Scientist: The surface my nanobody covers is mostly helical, mixing exposed leucines with arginines and glutamates, with a few strand and loop residues alongside. It belongs to a bacterial gamma-glutamylcyclotransferase.

Target: MTDLFVYGTLLRGAPQGALLAHLPRTDARVAGRLFRMPAGYPALVLLPDDHPERGFVHGELVSGVDPRLLVLLDRYEGVDEGLYVRREVDVLVGLLRRPALVYEGVQPARNGGVPIPSGRWTQAVRRGRV

Starting nanobody: EVQLVESGGGLVQPGGSLRLSCAASGRIDNNYFMGWYRQAPGKGRELVAGIYPAVDFTGYADSVKGRFTISRDNAKNTLYLQMNSLRPEDTAVYYCAFLKIVGKHKGEPGPMYWGQGTLVTVSS

Computed backbone of the complex, before any changes:
């Protein structure tokens, strides 16, 4: 069983979040940058805590993800197609660091991604507002 | 296009059992996520059980583990929820939902297909 940090289309309330709706979630954040891709989905790039351009990407830590569910999620995230890479990361839950998996986007800026300064995938950002 | 019809809801006493059925029309392959959701009055819709046959996945909410069992009859294109040891807090409208799983790059995510719902009331 593995914990997964989600920050976009798998969030609670998003349609594909239904895939994880049986698992406990808590608010979390990770050091990095968030982009809105041209096709309308988010992509995270991880950055070190001391990186001068780092911000926080806000999301949820999902507990207890089954390995068979990870195979489904890899397919959904297009890992074999080079869209996302599943990474190990420490996320922050409040002040505590927790190990998790995350789907990092492959070169979002080079692939037409537009930065999301807030680091939050909101309904307005989904629609291309703000 | 997928159409879903739930049945099997009703009034039952605490400790009782019900079996919900969800008949699906259309061609359903193993790349569909299939789930039972419930919505109590004034609450949001929550997943109680889900299945994804392509990877032999089955999952349950903690509140129903050990009491509810999701299953599927491929020949009948039907999803089931066996609900045992029912409690008053299980009272809700129960919906089945199907979602075809495709990669993000292949277009916008497809819709969740939802049934009309079937009411389960657990009361003395």
């Amino acid at each position: 069983m593995t914990d997964l940090f989600v920050y976009g289309t798998l969030l609670r309330g998003a349609p594909q979040g239904a895939l994880l709706a049986h698992l406990p979630r808590t608010d979390a954040r990770v050091a990095g940058r968030l982009f809105r891709m041209p096709a309308g989905y988010p992509a995270l790039v991880l950055l070190p805590d001391d990186h001068p351009e780092r911000g926080f990407v806000h999301g949820e830590l999902v507990s207890g993800v089954d390995p068979r569910l990870l195979v489904l999620l890899d397919r959904y995230e297009g890992v074999d197609e080079g869209l996302y890479v599943r990474r190990e990361v420490d996320v922050l839950v409040g002040l505590l660091r927790r190990p998790a998996l995350v789907y990092e986007g492959v070169q979002p800026a080079r692939n037409g991604g537009v930065p999301i300064p807030s680091g939050r995938w909101t309904q307005a950002v989904r629609r291309g507002r703000v | 296009e997928v159409q879903l019809v739930e049945s099997g809801g009703g009034l039952v006493q605490p400790g009782g059992s019900l079996r919900l059925s969800c008949a699906a029309s259309g061609r359903i392959d193993n790349n569909y996520f299939m789930g039972w959701y419930r919505q109590a009055p004034g609450k949001g819709r929550e997943l109680v059980a889900g299945i994804y046959p392509a990877v032999d996945f089955t999952g349950y909410a903690d509140s129903v583990k050990g009491r509810f069992t999701i299953s599927r009859d491929n020949a009948k294109n039907t999803l089931y929820l066996q609900m045992n040891s029912l409690r008053p807090e299980d009272t809700a409208v129960y919906y089945c939902a199907f979602l075809k799983i495709v990669g993000k790059h292949k277009g916008e995510p497809g819709p969740m297909y939802w049934g009309q719902g079937t009411l389960v009331t657990v009361s003395s």

Numbering is sequential along each chain, with no antibody scheme. Where does the binder sit?

Colleague: Its CDR2 lies against the target's Arg68 to Arg75 stretch. CDR1 and the framework reach the target's Ala18 to His22, while CDR3 extends over Gln16, Tyr76 and their neighbors. The structures and binding changes here all come from a computer model's assessment of predicted interfaces, not from measurement.

Scientist: Is the V55G variant a stronger or weaker binder than the starting design?

Colleague: Weaker, by prediction. The binder's Val55, in CDR2, rests against the target's Val71, whereas glycine has no side chain and makes no lasting contact. The binder's Tyr52 picks up contacts with the target's Leu19 and His22, but the lost hydrophobic contact and a floppier loop probably outweigh them. The starting design remains the current lead.

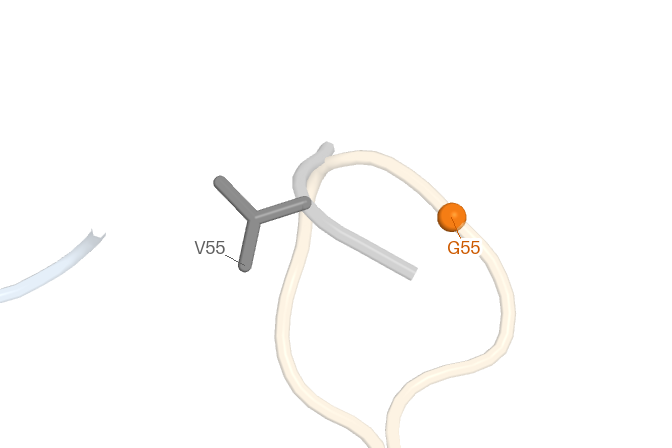
V55G, with the old binder laid onto the new pose and no target residue near enough to draw; close-ups show old side chains in gray, new ones in orange and target residues in blue. Throughout, dashed lines are the polar contacts of just the one model drawn; the text goes by what most predictions agree on, which may be fewer bonds.

Scientist: What's the binding verdict on Y52W with V55I?

Colleague: No real change is predicted. In CDR2, Tyr52 sits against the target's Leu72 and hydrogen-bonds to Arg75. Tryptophan gives up that bond but spreads over the target's Leu19, His22, Leu69 and Leu72. Ile55 trades the target's Val71 for Arg68, Leu69 and Leu72. Wider coverage may just offset the lost bond, and neither change is kept.

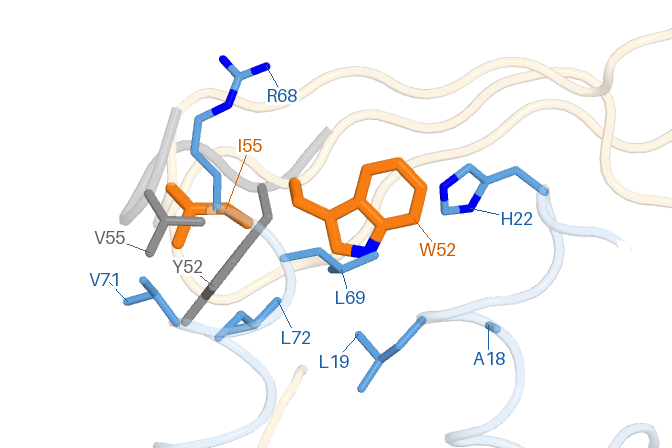
Y52W and V55I, with target residues including Leu19, His22, Arg68, Leu69 and Leu72.

Scientist: Is the effect of K104Y on affinity positive, negative, or null?

Colleague: Null, in the model. Lys104, in CDR3, lies against the target's Thr9, Tyr41, Tyr76 and Tyr84, with a backbone hydrogen bond to Tyr76 and a salt bridge to Glu77. Tyrosine retains only Thr9 and Tyr41. Losing so much at no apparent cost suggests the lysine's contacts are less essential than they look. The current lead stands.

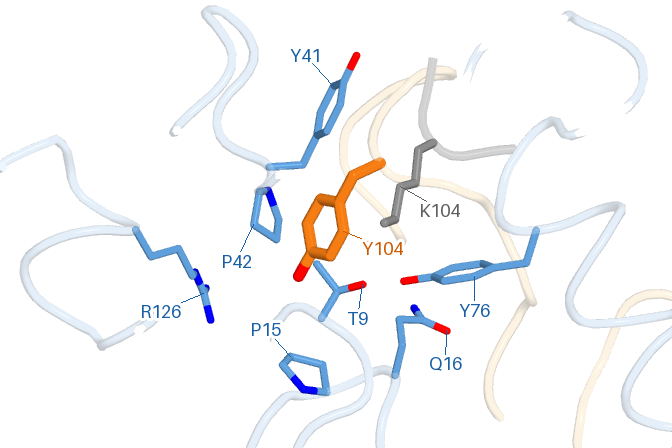
K104Y, with target residues including Thr9, Tyr41 and Tyr76.

Scientist: Can I order V55I with K100Y without worrying about losing binding?

Colleague: Yes, binding is predicted to improve. Ile55 keeps valine's contact with the target's Val71 and adds Leu72, as suits a slightly longer aliphatic side chain on a hydrophobic helix face. Position 100, in CDR3, has no consistent target contact as lysine or tyrosine. The binder's Phe33 also reaches the target's Leu72. Isoleucine offers the more visible explanation, but this round cannot separate the two changes. Both enter the current lead.

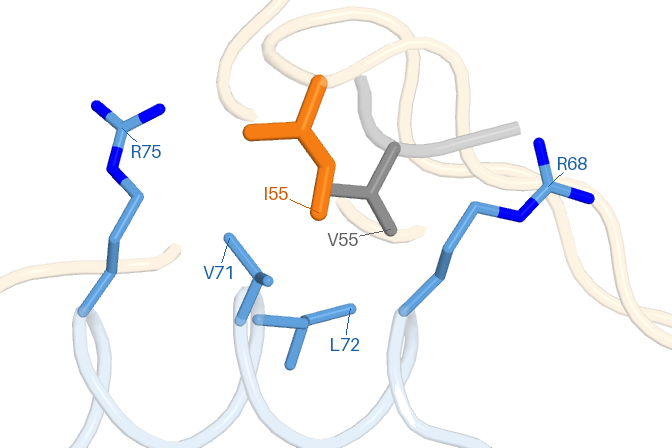
V55I, with the target's Arg68, Val71, Leu72 and Arg75.

Scientist: What is the net effect on binding when the current lead takes A54S and F57Y?

Colleague: No net effect is expected. Both are in CDR2, where position 54 only grazes the target either way. Phe57 lies on the target's Arg68 and Leu69; tyrosine keeps both, adds Asp66 and hydrogen-bonds to His22. However, the binder shifts, and its Asn31 loses a hydrogen bond to the target's Arg75. Gains and losses seem to cancel, so the pair is dropped.

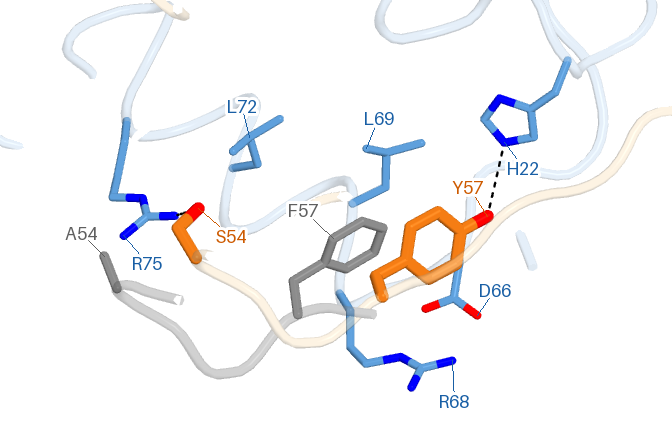
F57Y and A54S, with target residues including His22, Asp66, Arg68, Leu69 and Arg75.

Scientist: Does F57Y with V102P make a stronger or weaker binder than the current lead?

Colleague: A stronger one, the model says. Tyr57 now covers the target's Leu72 as well as Arg68 and Leu69. Position 102 hardly meets the target as valine or proline, though proline could stiffen CDR3. The binder's Lys104 loses its salt bridge to the target's Glu77, yet the design advances. Since F57Y with A54S makes no difference, I can't credit tyrosine alone. Both changes carry forward.

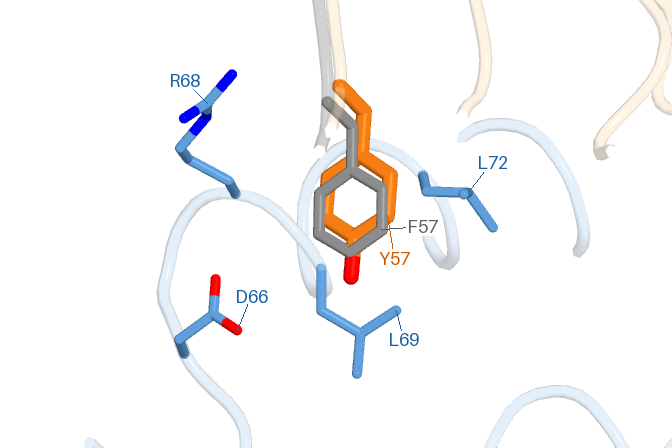
F57Y, with the target's Asp66, Arg68, Leu69 and Leu72.

Scientist: What's the verdict on K104P?

Colleague: Strongly unfavorable, with much weaker binding predicted. In the current lead, Lys104 only brushes the target's Glu81, and so does proline, so direct contacts don't explain it. The losses are elsewhere: the binder's Ile101 leaves the target's Arg75, Phe33 leaves Leu72, and Gly110 loses a backbone hydrogen bond to Gln16. Given that tyrosine is tolerated here, I infer that proline's restricted backbone distorts CDR3. Lysine stays.

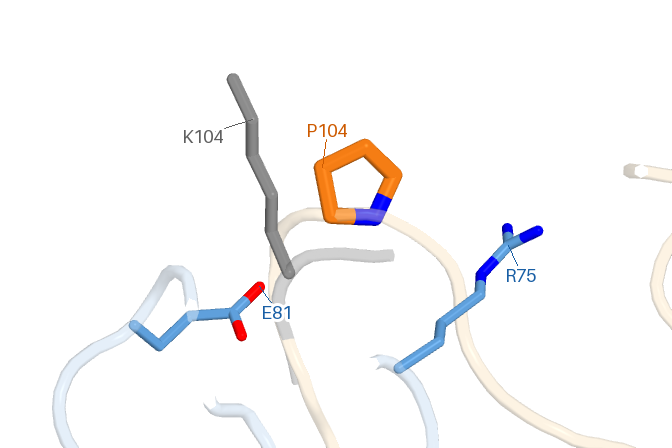
K104P, with the target's Arg75 and Glu81.

Scientist: Is the effect of Y57P with G107L on affinity positive, negative, or null?

Colleague: The predicted effect is heavily negative, and the model cannot place the binder reliably. Proline removes the ring that covers the target's Arg68, Leu69 and Leu72. Gly107, in CDR3, has no regular target contact, but may allow a bend that leucine resists. Either could be responsible, and neither is kept.

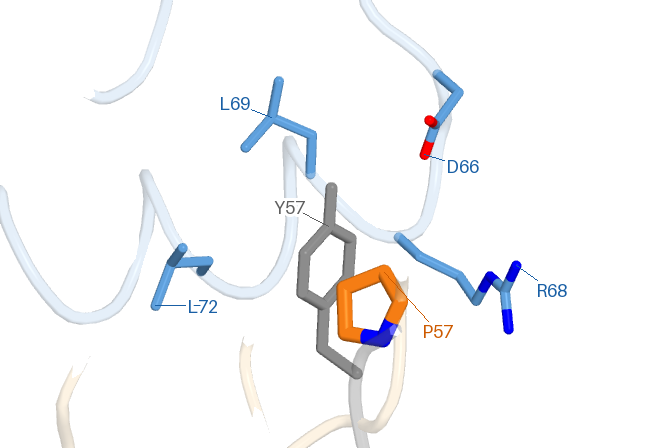
Y57P, with the target's Asp66, Arg68, Leu69 and Leu72.

Scientist: Can I order G103P without risking binding?

Colleague: Yes, the prediction is that binding improves. Gly103, in CDR3, just skims the target's Arg75 and Glu81, while proline settles against Arg75. The pose moves: the binder's Tyr57 gains a hydrogen bond to the target's His22 and Leu99 meets Pro15, although Tyr37 leaves Ala18. Proline probably supplies nonpolar surface for the arginine's long side chain while fixing the loop in a useful shape. It joins the current lead.

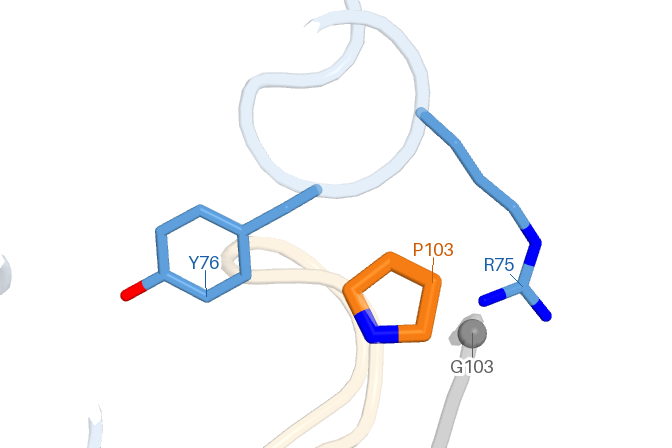
G103P, with the old binder laid onto the new pose and the target's Arg75 and Tyr76 drawn.

Scientist: What is the net effect on binding of I55R with I101W?

Colleague: A large predicted loss, with no trustworthy pose. In the current lead, Ile55 touches the target's Leu72, and Ile101, in CDR3, nestles among Gln16, Leu19 and Tyr76. Arginine would bring positive charge to a helix already bearing arginines, and tryptophan may overfill the other site. Those are inferences I can't separate. Both isoleucines stay.

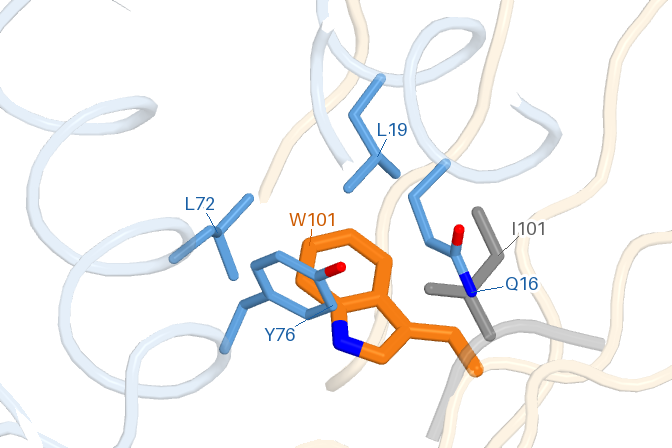
I101W, with the target's Gln16, Leu19, Leu72 and Tyr76.

Scientist: Is the variant with Y57T and P103K stronger or weaker than the current lead?

Colleague: Far weaker in the prediction, and its placement is uncertain. Threonine has a hydroxyl, but is probably too short to reach the target's His22 or span the leucines as Tyr57 does. Lysine replaces the binder's Pro103 with a flexible, positive side chain beside the target's Arg75. Both could hurt, and the current lead is unchanged.

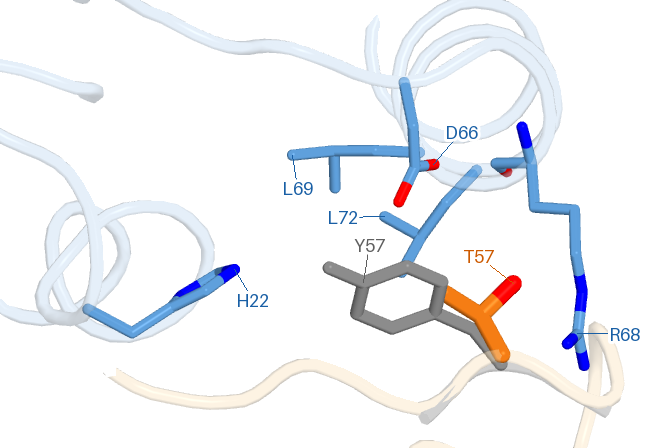
Y57T, with the variant laid onto the earlier design's pose, beside the target's His22, Asp66, Arg68, Leu69 and Leu72.

Scientist: What's the binding verdict on Y57V?

Colleague: Very unfavorable: binding is computed to fall sharply. Tyrosine's hydrogen bond to the target's His22 and its cover of Arg68, Leu69 and Leu72 give way to glancing contacts with Arg68 and Val71. The binder shifts, and its Asp56 loses a backbone hydrogen bond to the target's Arg68. This single change suggests that hydrophobicity alone is insufficient, and that the site needs a ring's reach and breadth. Tyr57 stays.

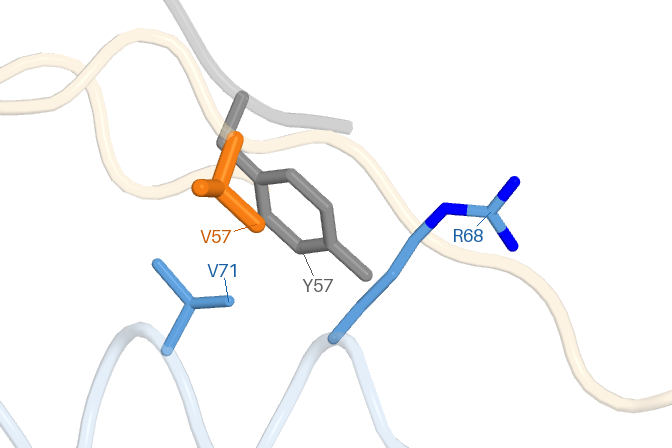
Y57V, with the old binder laid onto the new pose and the target's Arg68 and Val71 drawn.

Scientist: Do Y52F and Y57Q together have a positive, negative, or null effect on affinity?

Colleague: A strongly negative one is predicted, without a dependable pose. Phenylalanine lacks the hydroxyl that Tyr52 offers the target's Arg75. Glutamine can form hydrogen bonds, but has no ring to lay over the target's leucines. Round 12 makes me suspect position 57, though Y52F is not tested alone. Both tyrosines remain.

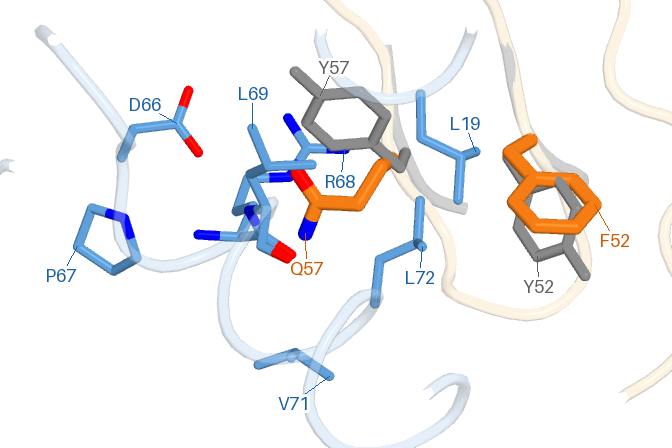
Y57Q and Y52F, with the variant laid onto the earlier design's pose, among target residues including Leu19, Arg68, Leu69 and Leu72.

Scientist: Can I order I55W with Y57D without worrying about losing binding?

Colleague: No, binding is expected to drop steeply, and no convincing complex emerges. Tryptophan may crowd the spot where Ile55 meets the target's Leu72. Aspartate might seem a partner for the target's Arg68, but it would put a short, charged group where Tyr57 covers leucines. The blame can't be divided, and neither is adopted.

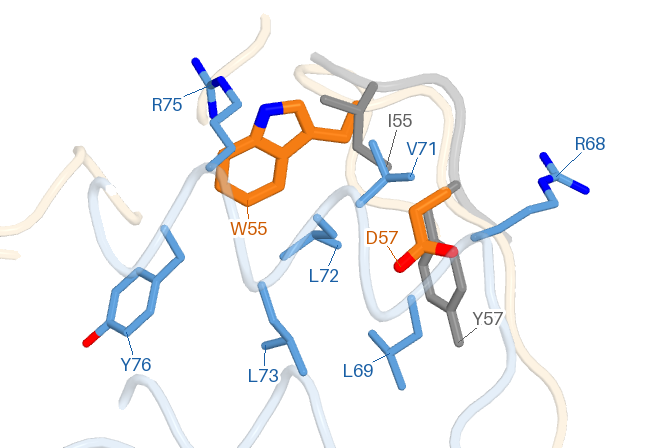
Y57D and I55W, with the variant laid onto the earlier design's pose, among target residues including Arg68, Leu69, Val71 and Leu72.

Scientist: What is the net effect on binding when the current lead takes F33E and I101N?

Colleague: A large loss by prediction, with the binding pose unresolved. Phe33, in CDR1, covers the target's Ala18 and Leu19, and Ile101 shares Leu19 while touching Gln16 and Tyr76. Glutamate and asparagine would put polar groups on a largely nonpolar patch, where shedding water likely costs more than it returns. Their separate effects are unknown, and both are discarded.

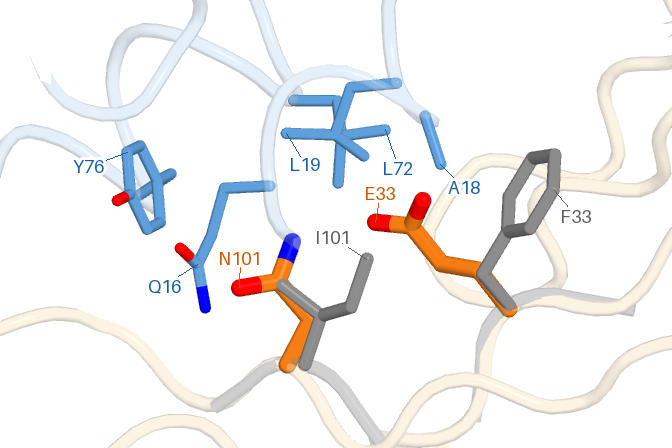
I101N and F33E, with the target's Gln16, Ala18, Leu19, Leu72 and Tyr76.

Scientist: Which design comes out best overall?

Colleague: The one from round 9, carrying V55I, F57Y, K100Y, V102P and G103P. It is predicted to bind far better than the starting design, with a confidently modelled interface.

Final nanobody: EVQLVESGGGLVQPGGSLRLSCAASGRIDNNYFMGWYRQAPGKGRELVAGIYPAIDYTGYADSVKGRFTISRDNAKNTLYLQMNSLRPEDTAVYYCAFLYIPPKHKGEPGPMYWGQGTLVTVSS

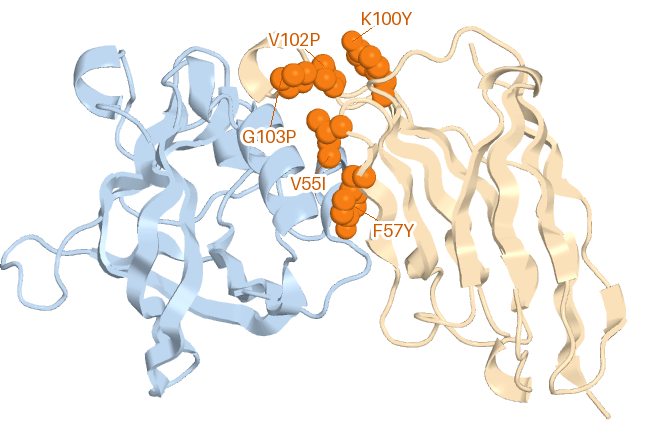
The whole final complex, with the target pale blue, the binder pale orange and side chains that differ from the start as orange spheres.

Scientist: So what does this target want from a binder?

Colleague: The predictions favor nonpolar cover for two helical patches, edged with hydrogen bonds. Over the target's Arg68, Leu69 and Leu72, they favor an aromatic at binder position 57, with tyrosine also reaching His22, a medium aliphatic at 55, and an aromatic at 52, where tyrosine bonds to Arg75. Around the target's Leu19, they favor keeping the binder's Phe33 and Ile101, though that evidence comes from paired changes.

In CDR3, they favor proline at 103 against the target's Arg75, but not next door at 104, where lysine or tyrosine serves. In the final model, Lys104 regains its salt bridge to the target's Glu77. The predictions argue against glycine at 55 and losing the ring at 57 and, less certainly, against charged or oversized side chains at 55, oversized ones at 101, and polar replacements at 33 and 101.